The binder covered a patch where short stretches of strand meet neighbouring loops and the edge of a helix. That surface offered exposed backbone, several histidines, a methionine, a phenylalanine and a few acidic side chains. It belongs to 6-carboxy-5,6,7,8-tetrahydropterin synthase from a Gammaproteobacteria bacterium. All the structures and binding effects described here came from computer predictions, with no laboratory measurements behind them.

Target sequence: MEIYTLTTFVEFSSAHILNGHKGQCKQMHGHNWKVEVEVCGNKLDNIGMVMDFKEIKKSTNNIVGELDHEFLNDLEPFKEKNPTAENIAKYIFGRLNEVLSPRDVKVKSIKLWETERSAVKYTE

Starting binder, a 66-residue minibinder: SLKKLRRARKWKKYKKLFEQFFEQYLENVEKKKNSTSSEDIEYYRSEADNAMVIMQTMKVLMKRNQ

This is the structural model for those sequences.
Amino acid sequence: MEIYTLTTFVEFSSAHILNGHKGQCKQMHGHNWKVEVEVCGNKLDNIGMVMDFKEIKKSTNNIVGELDHEFLNDLEPFKEKNPTAENIAKYIFGRLNEVLSPRDVKVKSIKLWETERSAVKYTE
Amino acid sequence: SLKKLRRARKWKKYKKLFEQFFEQYLENVEKKKNSTSSEDIEYYRSEADNAMVIMQTMKVLMKRNQ
């Protein structure tokens, strides 16, 4: 069985505080996040595509647009969970999987770049 | 109204954060200029970039709460 993996990326910028630091004041951090998305499927449509890249990008942009230029700690998904790179990546993964669930595809991974050199890759 | 009061409190909060990180931005730009090692230069550049993202985020949030 053939499996195709489609890859695209989007970006957003935000601020967050990570609660739970021992013996130190909390510090606010700002990041220009890069989100690398992998979507996989094994069926091609009538023109030979698993899914249009523009559609993946649009769906992902709609989700991260809720996070863009926000103080993440004030957002509902992060009121009881620190908005760590790990929790942000998982949130985007779950939301995109929900949005794409009517299609015959799966979100394979979300890789969230916190800096140019550091990323979290979330898979299920 | 309660909505207007909440917006004003948020605006003041975001303005204070903007000013705090503007000071941090300037401090790190100055430390970068005065650094001689590539490690310190990169550290202060990264800290200045961090502060700039926060400033831009607070600016957007202030506009939303005007």
């Amino acid at each position: 069985m053939e499996i195709y993996t489609l890859t695209t990326f989007v970006e957003f910028s935000s601020a967050h505080i990570l609660n739970g630091h021992k013996g130190q004041c909390k510090q606010m951090h700002g990041h220009n996040w890069k989100v690398e998305v992998e979507v996989c499927g094994n069926k091609l449509d009538n023109i030979g595509m698993v899914m249009d890249f523009k559609e993946i990008k649009k769906s992902t942009n709609n989700i991260v647009g809720e996070l863009d230029h926000e103080f993440l700690n004030d957002l509902e998904p992060f009121k009881e969970k620190n908005p760590t790179a790990e929790n942000i990546a998982k949130y985007i993964f779950g939301r995109l999987n929900e949005v794409l669930s009517p299609r015959d595809v799966k979100v394979k991974s979300i890789k969230l770049w916190e800096t140019e050199r550091s990323a979290v890759k979330y898979t299920e | 109204s309660l909505k207007k009061l909440r917006r004003a409190r948020k605006w003041k909060k975001y303005k204070k954060l903007f000013e705090q990180f503007f000071e941090q931005y300037l401090e790190n730009v100055e430390k970068k200029k005065n650094s001689t090692s590539s490690e310190d230069i990169e550290y202060y550049r990264s800290e200045a970039d961090n502060a700039m993202v926060i400033m831009q985020t607070m600016k957007v949030l202030m506009k939303r709460n005007q």

Two binder helices met the target. On the first, K13 formed a salt bridge with the target's D74, while L17 and F21 rested against its M28. On the second, N50, V53 and I54 lay along the target's M28 to H31, and T57, V60 and R64 met the loop carrying H69 and E70.

Each design introduced one or two replacements into the template, meaning the best binder so far, and was compared with it.

## Design 1: T57V

When T57V was introduced, the predicted complex was tighter. The binder's threonine had sat against the target's H69 and E70. Valine kept those contacts and added S14, and the binder's R64 gained a hydrogen bond to the backbone of the target's D68.

Valine is shaped much like threonine, with a methyl in place of the hydroxyl. That probably suited a packed position where the hydroxyl had no evident partner. This design became the template.

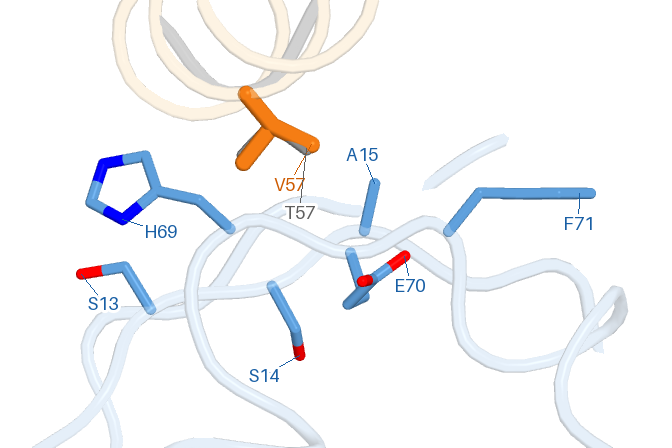
T57V near the target's S14, H69 and E70, with the old side chain in gray, the new one in orange and target residues in blue. Only one of the repeated predictions is pictured each time, with dashes for its possible hydrogen bonds; a bond that most other predictions lack is treated as absent in the text.

## Design 2: N50T and Q56D

Predicted binding with N50T and Q56D held about steady. Threonine kept asparagine's hydrogen bond to the target's G30 backbone but gave up its contact with H29. Aspartate formed a hydrogen bond to the target's H69, which glutamine had only grazed.

Elsewhere, the binder's K13 lost its salt bridge to D74, and its L61 lost a contact with E70. Gains and losses may have cancelled, and the template stayed as it was.

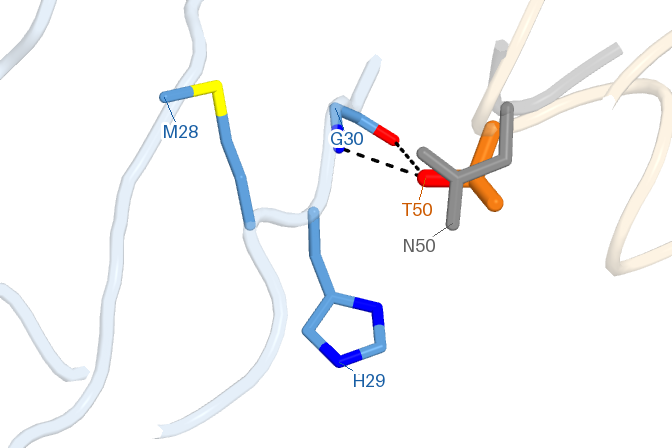
N50T beside the target's M28, H29 and G30.

## Design 3: V53Y and Q56H

The variant with V53Y and Q56H, modelled with the target, appeared to be a far weaker binder. The prediction could not place it reliably, so there were no new contacts to interpret.

The binder's V53 had nestled against the target's G30 and H31, whereas Q56 had hardly reached H69. Tyrosine may have been too large for valine's space, though the histidine could also have contributed. Neither replacement was kept.

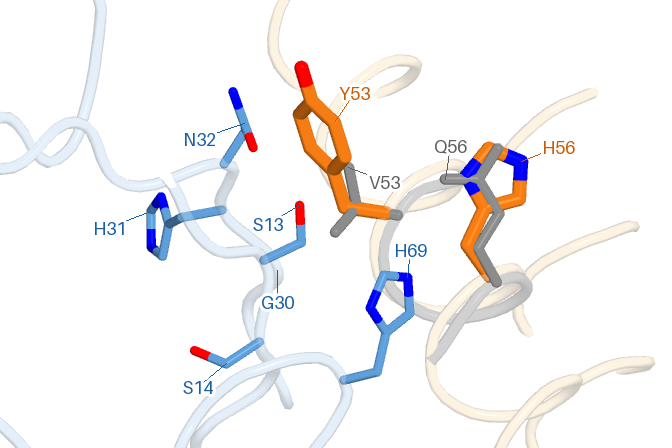
V53Y and Q56H near the target's G30, H31 and H69.

## Design 4: V57K and R64A

With V57K and R64A, the binder was predicted to hold the target far more loosely, and no dependable bound arrangement emerged. Lysine put a long, charged chain where valine had fitted against the target's S14, H69 and E70. Alanine could supply neither arginine's salt bridge to E70 nor its hydrogen bonds to the D68 and H69 backbone. Either change could have been costly, and both were dropped.

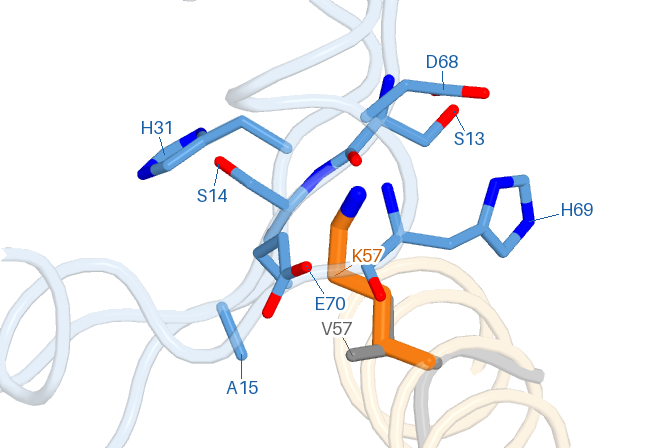
V57K, with the variant laid onto the earlier design's pose, near the target's S14, H69 and E70.

## Design 5: L17V and F21L

What L17V and F21L did was reduce predicted binding. Both shrank binder side chains that had covered the target's M28. Valine still reached the methionine, but leucine at 21 made no lasting contact with the target.

The binder's V57 picked up a contact with the target's A15, apparently too little to compensate. Thinner nonpolar cover over M28 was a plausible cause, although the two effects could not be separated. The template was unchanged.

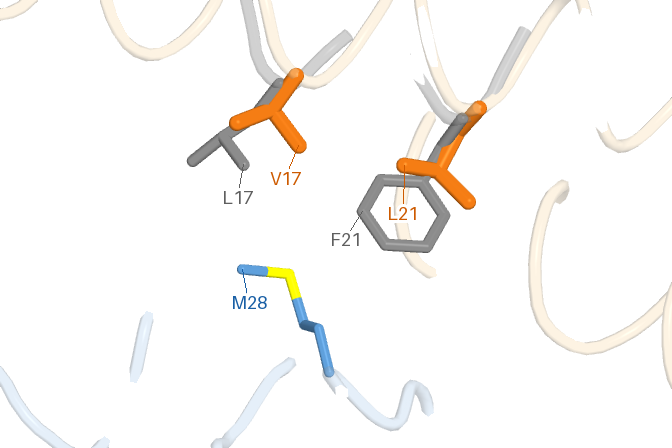
L17V and F21L beside the target's M28.

## Design 6: R64I

When R64I was introduced, the modelled complex was much weaker. Arginine had paired with the target's E70 and donated hydrogen bonds to the D68 and H69 backbone. Isoleucine, shorter and nonpolar, could do neither and found no stable contact of its own. The binder's K13 also lost its salt bridge with D74. Arginine stayed in the template.

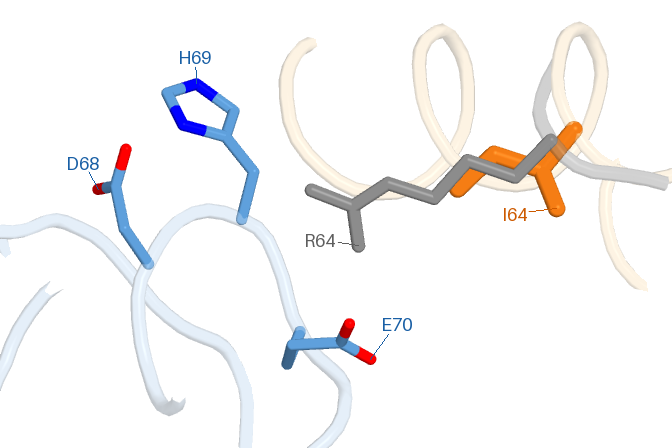
R64I near the target's D68, H69 and E70.

## Design 7: R64E

Predicted binding with R64E worsened. Glutamate placed a negative charge close to the target's E70, turning an attraction into a likely repulsion. Arginine's backbone hydrogen bonds went too, as did the contact between the binder's L61 and E70.

The setback was smaller than with isoleucine, a difference the contacts did not explain. The replacement was discarded.

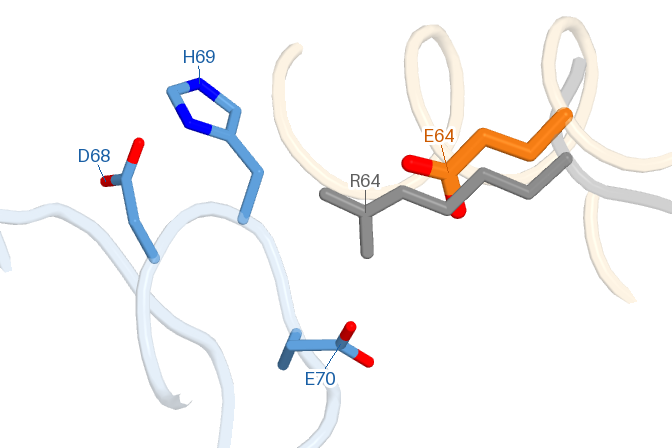
R64E alongside the target's D68, H69 and E70.

## Design 8: R64L

The R64L variant came out of the modelling as a far weaker binder and was set aside. Like isoleucine, leucine had no sustained contact with the target, leaving E70 and the nearby backbone without arginine's bonds. Moving the branch point of a nonpolar side chain evidently did not supply what this acidic loop favored.

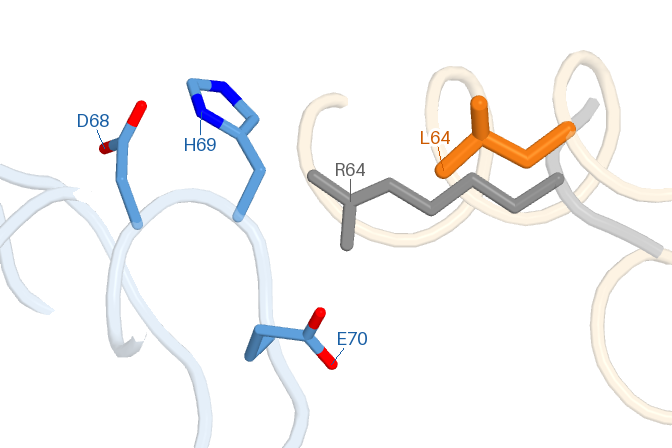
R64L with the target's D68, H69 and E70.

## Design 9: R64M

With R64M, the binder was expected to grip the target more loosely. Methionine offered some of arginine's length and flexibility without the charge, and it only brushed the target's E70. The salt bridge and backbone hydrogen bonds disappeared, along with the contact from the binder's L61 to E70.

It fared less poorly than leucine or isoleucine, but reach alone seemed insufficient. The template kept R64.

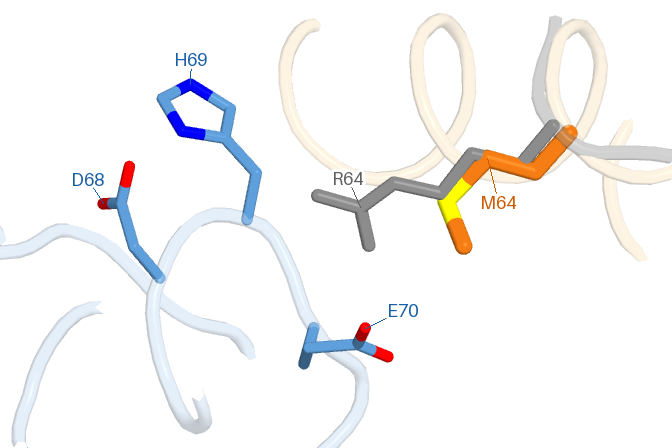
R64M next to the target's D68, H69 and E70.

## Design 10: I54T

The effect of I54T was to lower predicted binding. The binder's isoleucine had lain across the target's M28, H29 and G30. Threonine retained only the M28 packing and made a hydrogen bond to the G30 backbone, while the binder's L61 lost touch with E70.

A new hydrogen bond must repay the cost of taking its partners out of water, and this one probably could not also cover the lost packing. I54 stayed.

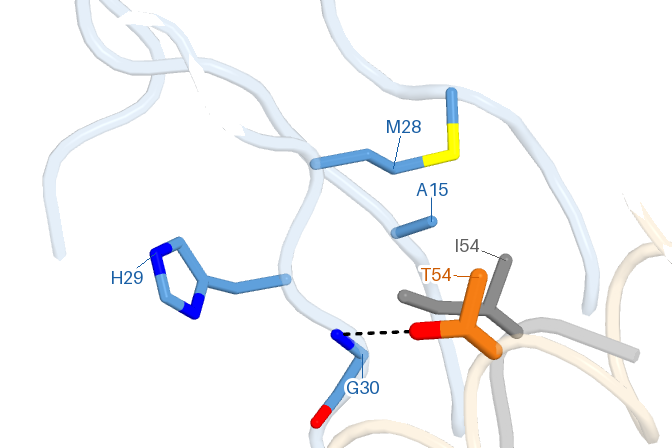
I54T among the target's A15, M28, H29 and G30.

## Design 11: L17F

When L17F was introduced, the computed complex was tighter. Leucine had touched only the target's M28, while phenylalanine reached both M28 and F71. The binder's M58 and L61 also came to rest against F71.

The larger ring seemed to bring side chains from both binder helices into one hydrophobic cluster. Aromatic rings generally pack well against methionine and against each other. This design became the template, now carrying T57V and L17F.

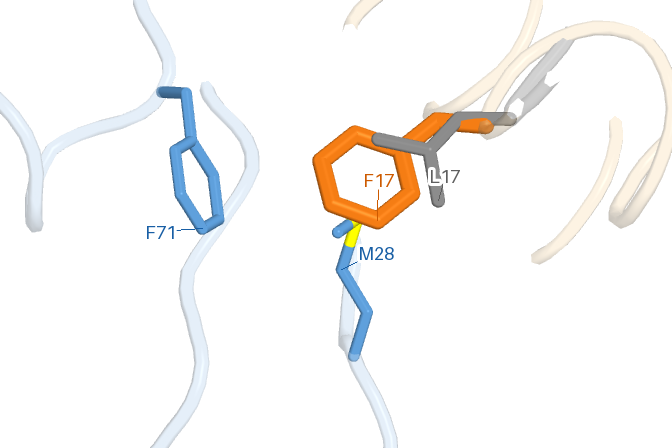
L17F beside the target's M28 and F71.

## Design 12: E47T

Predicted binding with E47T was essentially unchanged. Neither glutamate nor threonine made a persistent contact with the target from this spot on the binder's second helix. Removing the charge and shortening the side chain therefore had little to disturb, and the template kept E47.

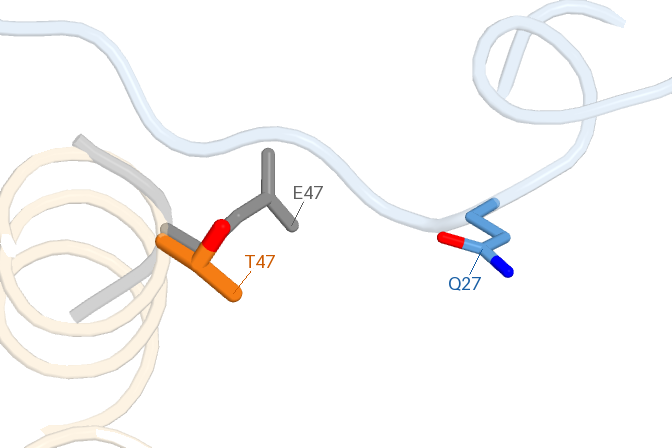
E47T near the target's Q27.

## Design 13: E47R

The modelled E47R variant seemed no different as a binder. Despite its length and opposite charge, arginine found no regular partner on the target either. Together with the threonine result, this suggested a tolerant position at the edge of the interface. The replacement was not carried forward.

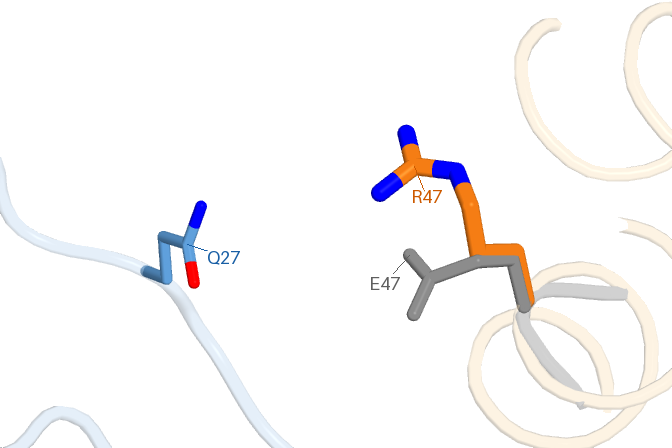
E47R shown with the target's Q27.

## Design 14: F17Q and R64Y

With F17Q and R64Y, the binder was predicted to attach much more loosely. Glutamine scarcely met the target's M28 and missed F71, both of which phenylalanine had covered. Tyrosine made none of arginine's bonds to the D68 to E70 stretch, nor any other steady contact.

The binder's M58 and L61 also left F71, and its Y14 lost a hydrogen bond to the target's D74. With both the hydrophobic cluster and a charge pair disrupted, neither replacement could be singled out. Both were dropped.

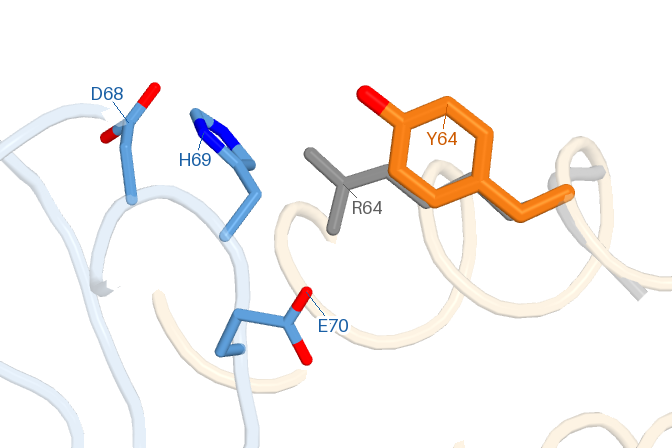
R64Y close to the target's D68, H69 and E70.

## Design 15: N50S and R64K

What N50S and R64K did together was boost predicted binding. Serine preserved the hydrogen bond to the target's G30 backbone with a smaller side chain. Lysine preserved the salt bridge with E70 but gave up arginine's hydrogen bonds to the D68 and H69 backbone.

Those bonds thus looked dispensable as long as the positive charge remained. The contacts did not explain the gain, and neither replacement was tested alone. Both entered the template.

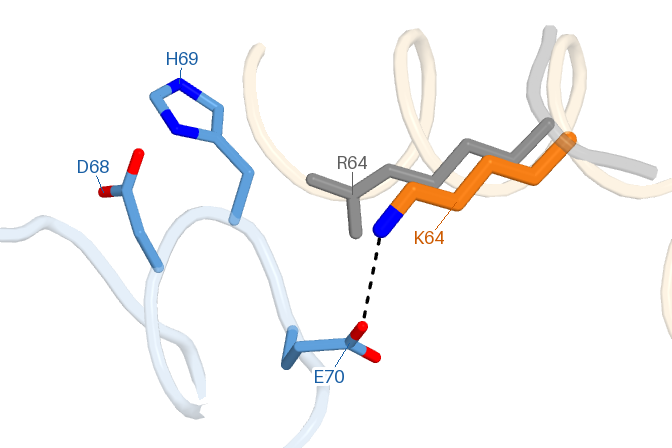
R64K near the target's D68, H69 and E70.

## Design 16: F17Y and L61W

When F17Y and L61W were introduced, the predicted complex was weaker. Tyrosine touched the target's M28, as phenylalanine had. Tryptophan traded leucine's packing against the target's E70 and F71 for a hydrogen bond to E70.

Other binder residues changed partners. K10 gained a salt bridge with E70, and Y14 left D74 to lie against F71 and hydrogen-bond to its backbone. M58 lost both M28 and F71. The bulkier pair may have unsettled the hydrophobic cluster by more than the new contacts repaid, and neither was kept.

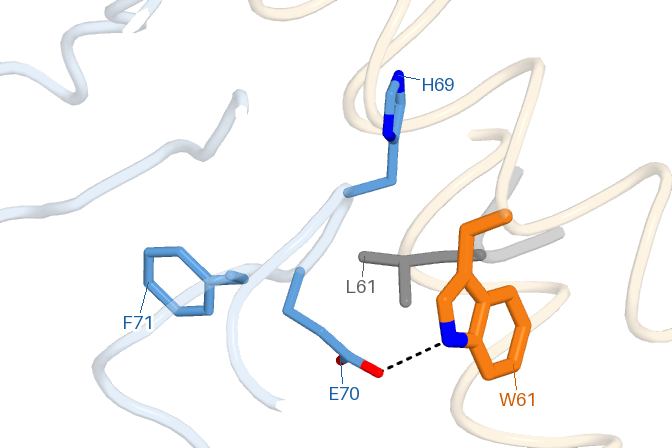
L61W beside the target's H69, E70 and F71.

## Design 17: V53H

Predicted binding with V53H worsened sharply. Histidine lay against the target's G30 and H31 just as valine had, so the contacts alone did not account for the drop. A larger, more polar ring may have fitted poorly so close to the target's backbone, which would agree with the earlier design containing V53Y. Valine stayed.

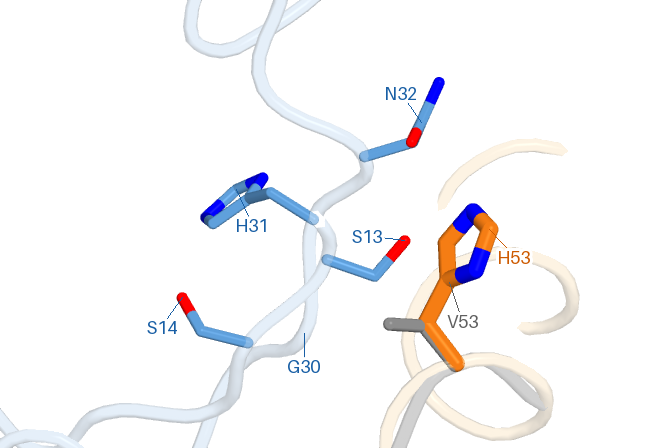
V53H near the target's S14, G30, H31 and N32.

## What the target wanted

The best design overall was design 15, which carried L17F, N50S, T57V and R64K. Its interface was modelled with confidence, and it was predicted to bind far better than the starting binder.

Final sequence: SLKKLRRARKWKKYKKFFEQFFEQYLENVEKKKNSTSSEDIEYYRSEADSAMVIMQVMKVLMKKNQ

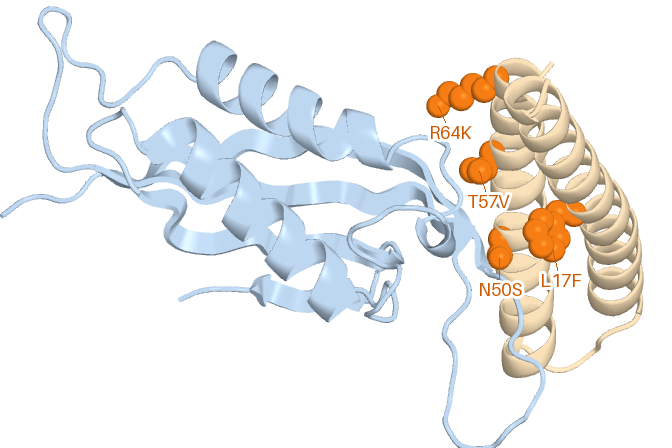
The whole final complex, with the target in pale blue, the binder in pale orange and the side chains that differ from the start as orange spheres.

The predictions favored a hydrophobic cluster over the target's M28 and F71, built from the binder's F17, F21, I54, M58 and L61. Phenylalanine beat leucine at 17, and isoleucine beat threonine at 54. Along the target's strands and the H69 loop, they favored compact nonpolar side chains, with valine at binder positions 53 and 57 and V60 resting on H69.

Around this core, the preferred designs had a positive charge at binder position 64, lysine or arginine, paired with the target's E70. They also had a small polar residue at 50, bonded to the G30 backbone. The binder's K13 and Y14 engaged the target's D74 but were never replaced. Position 47 tolerated both alternatives tried, although E47 did form a hydrogen bond to the target's H29 in the final model.

The predictions argued against rings at binder position 53, neutral or acidic residues at 64, and shrinking the side chains over M28. They also discouraged trading nonpolar packing for extra hydrogen bonds.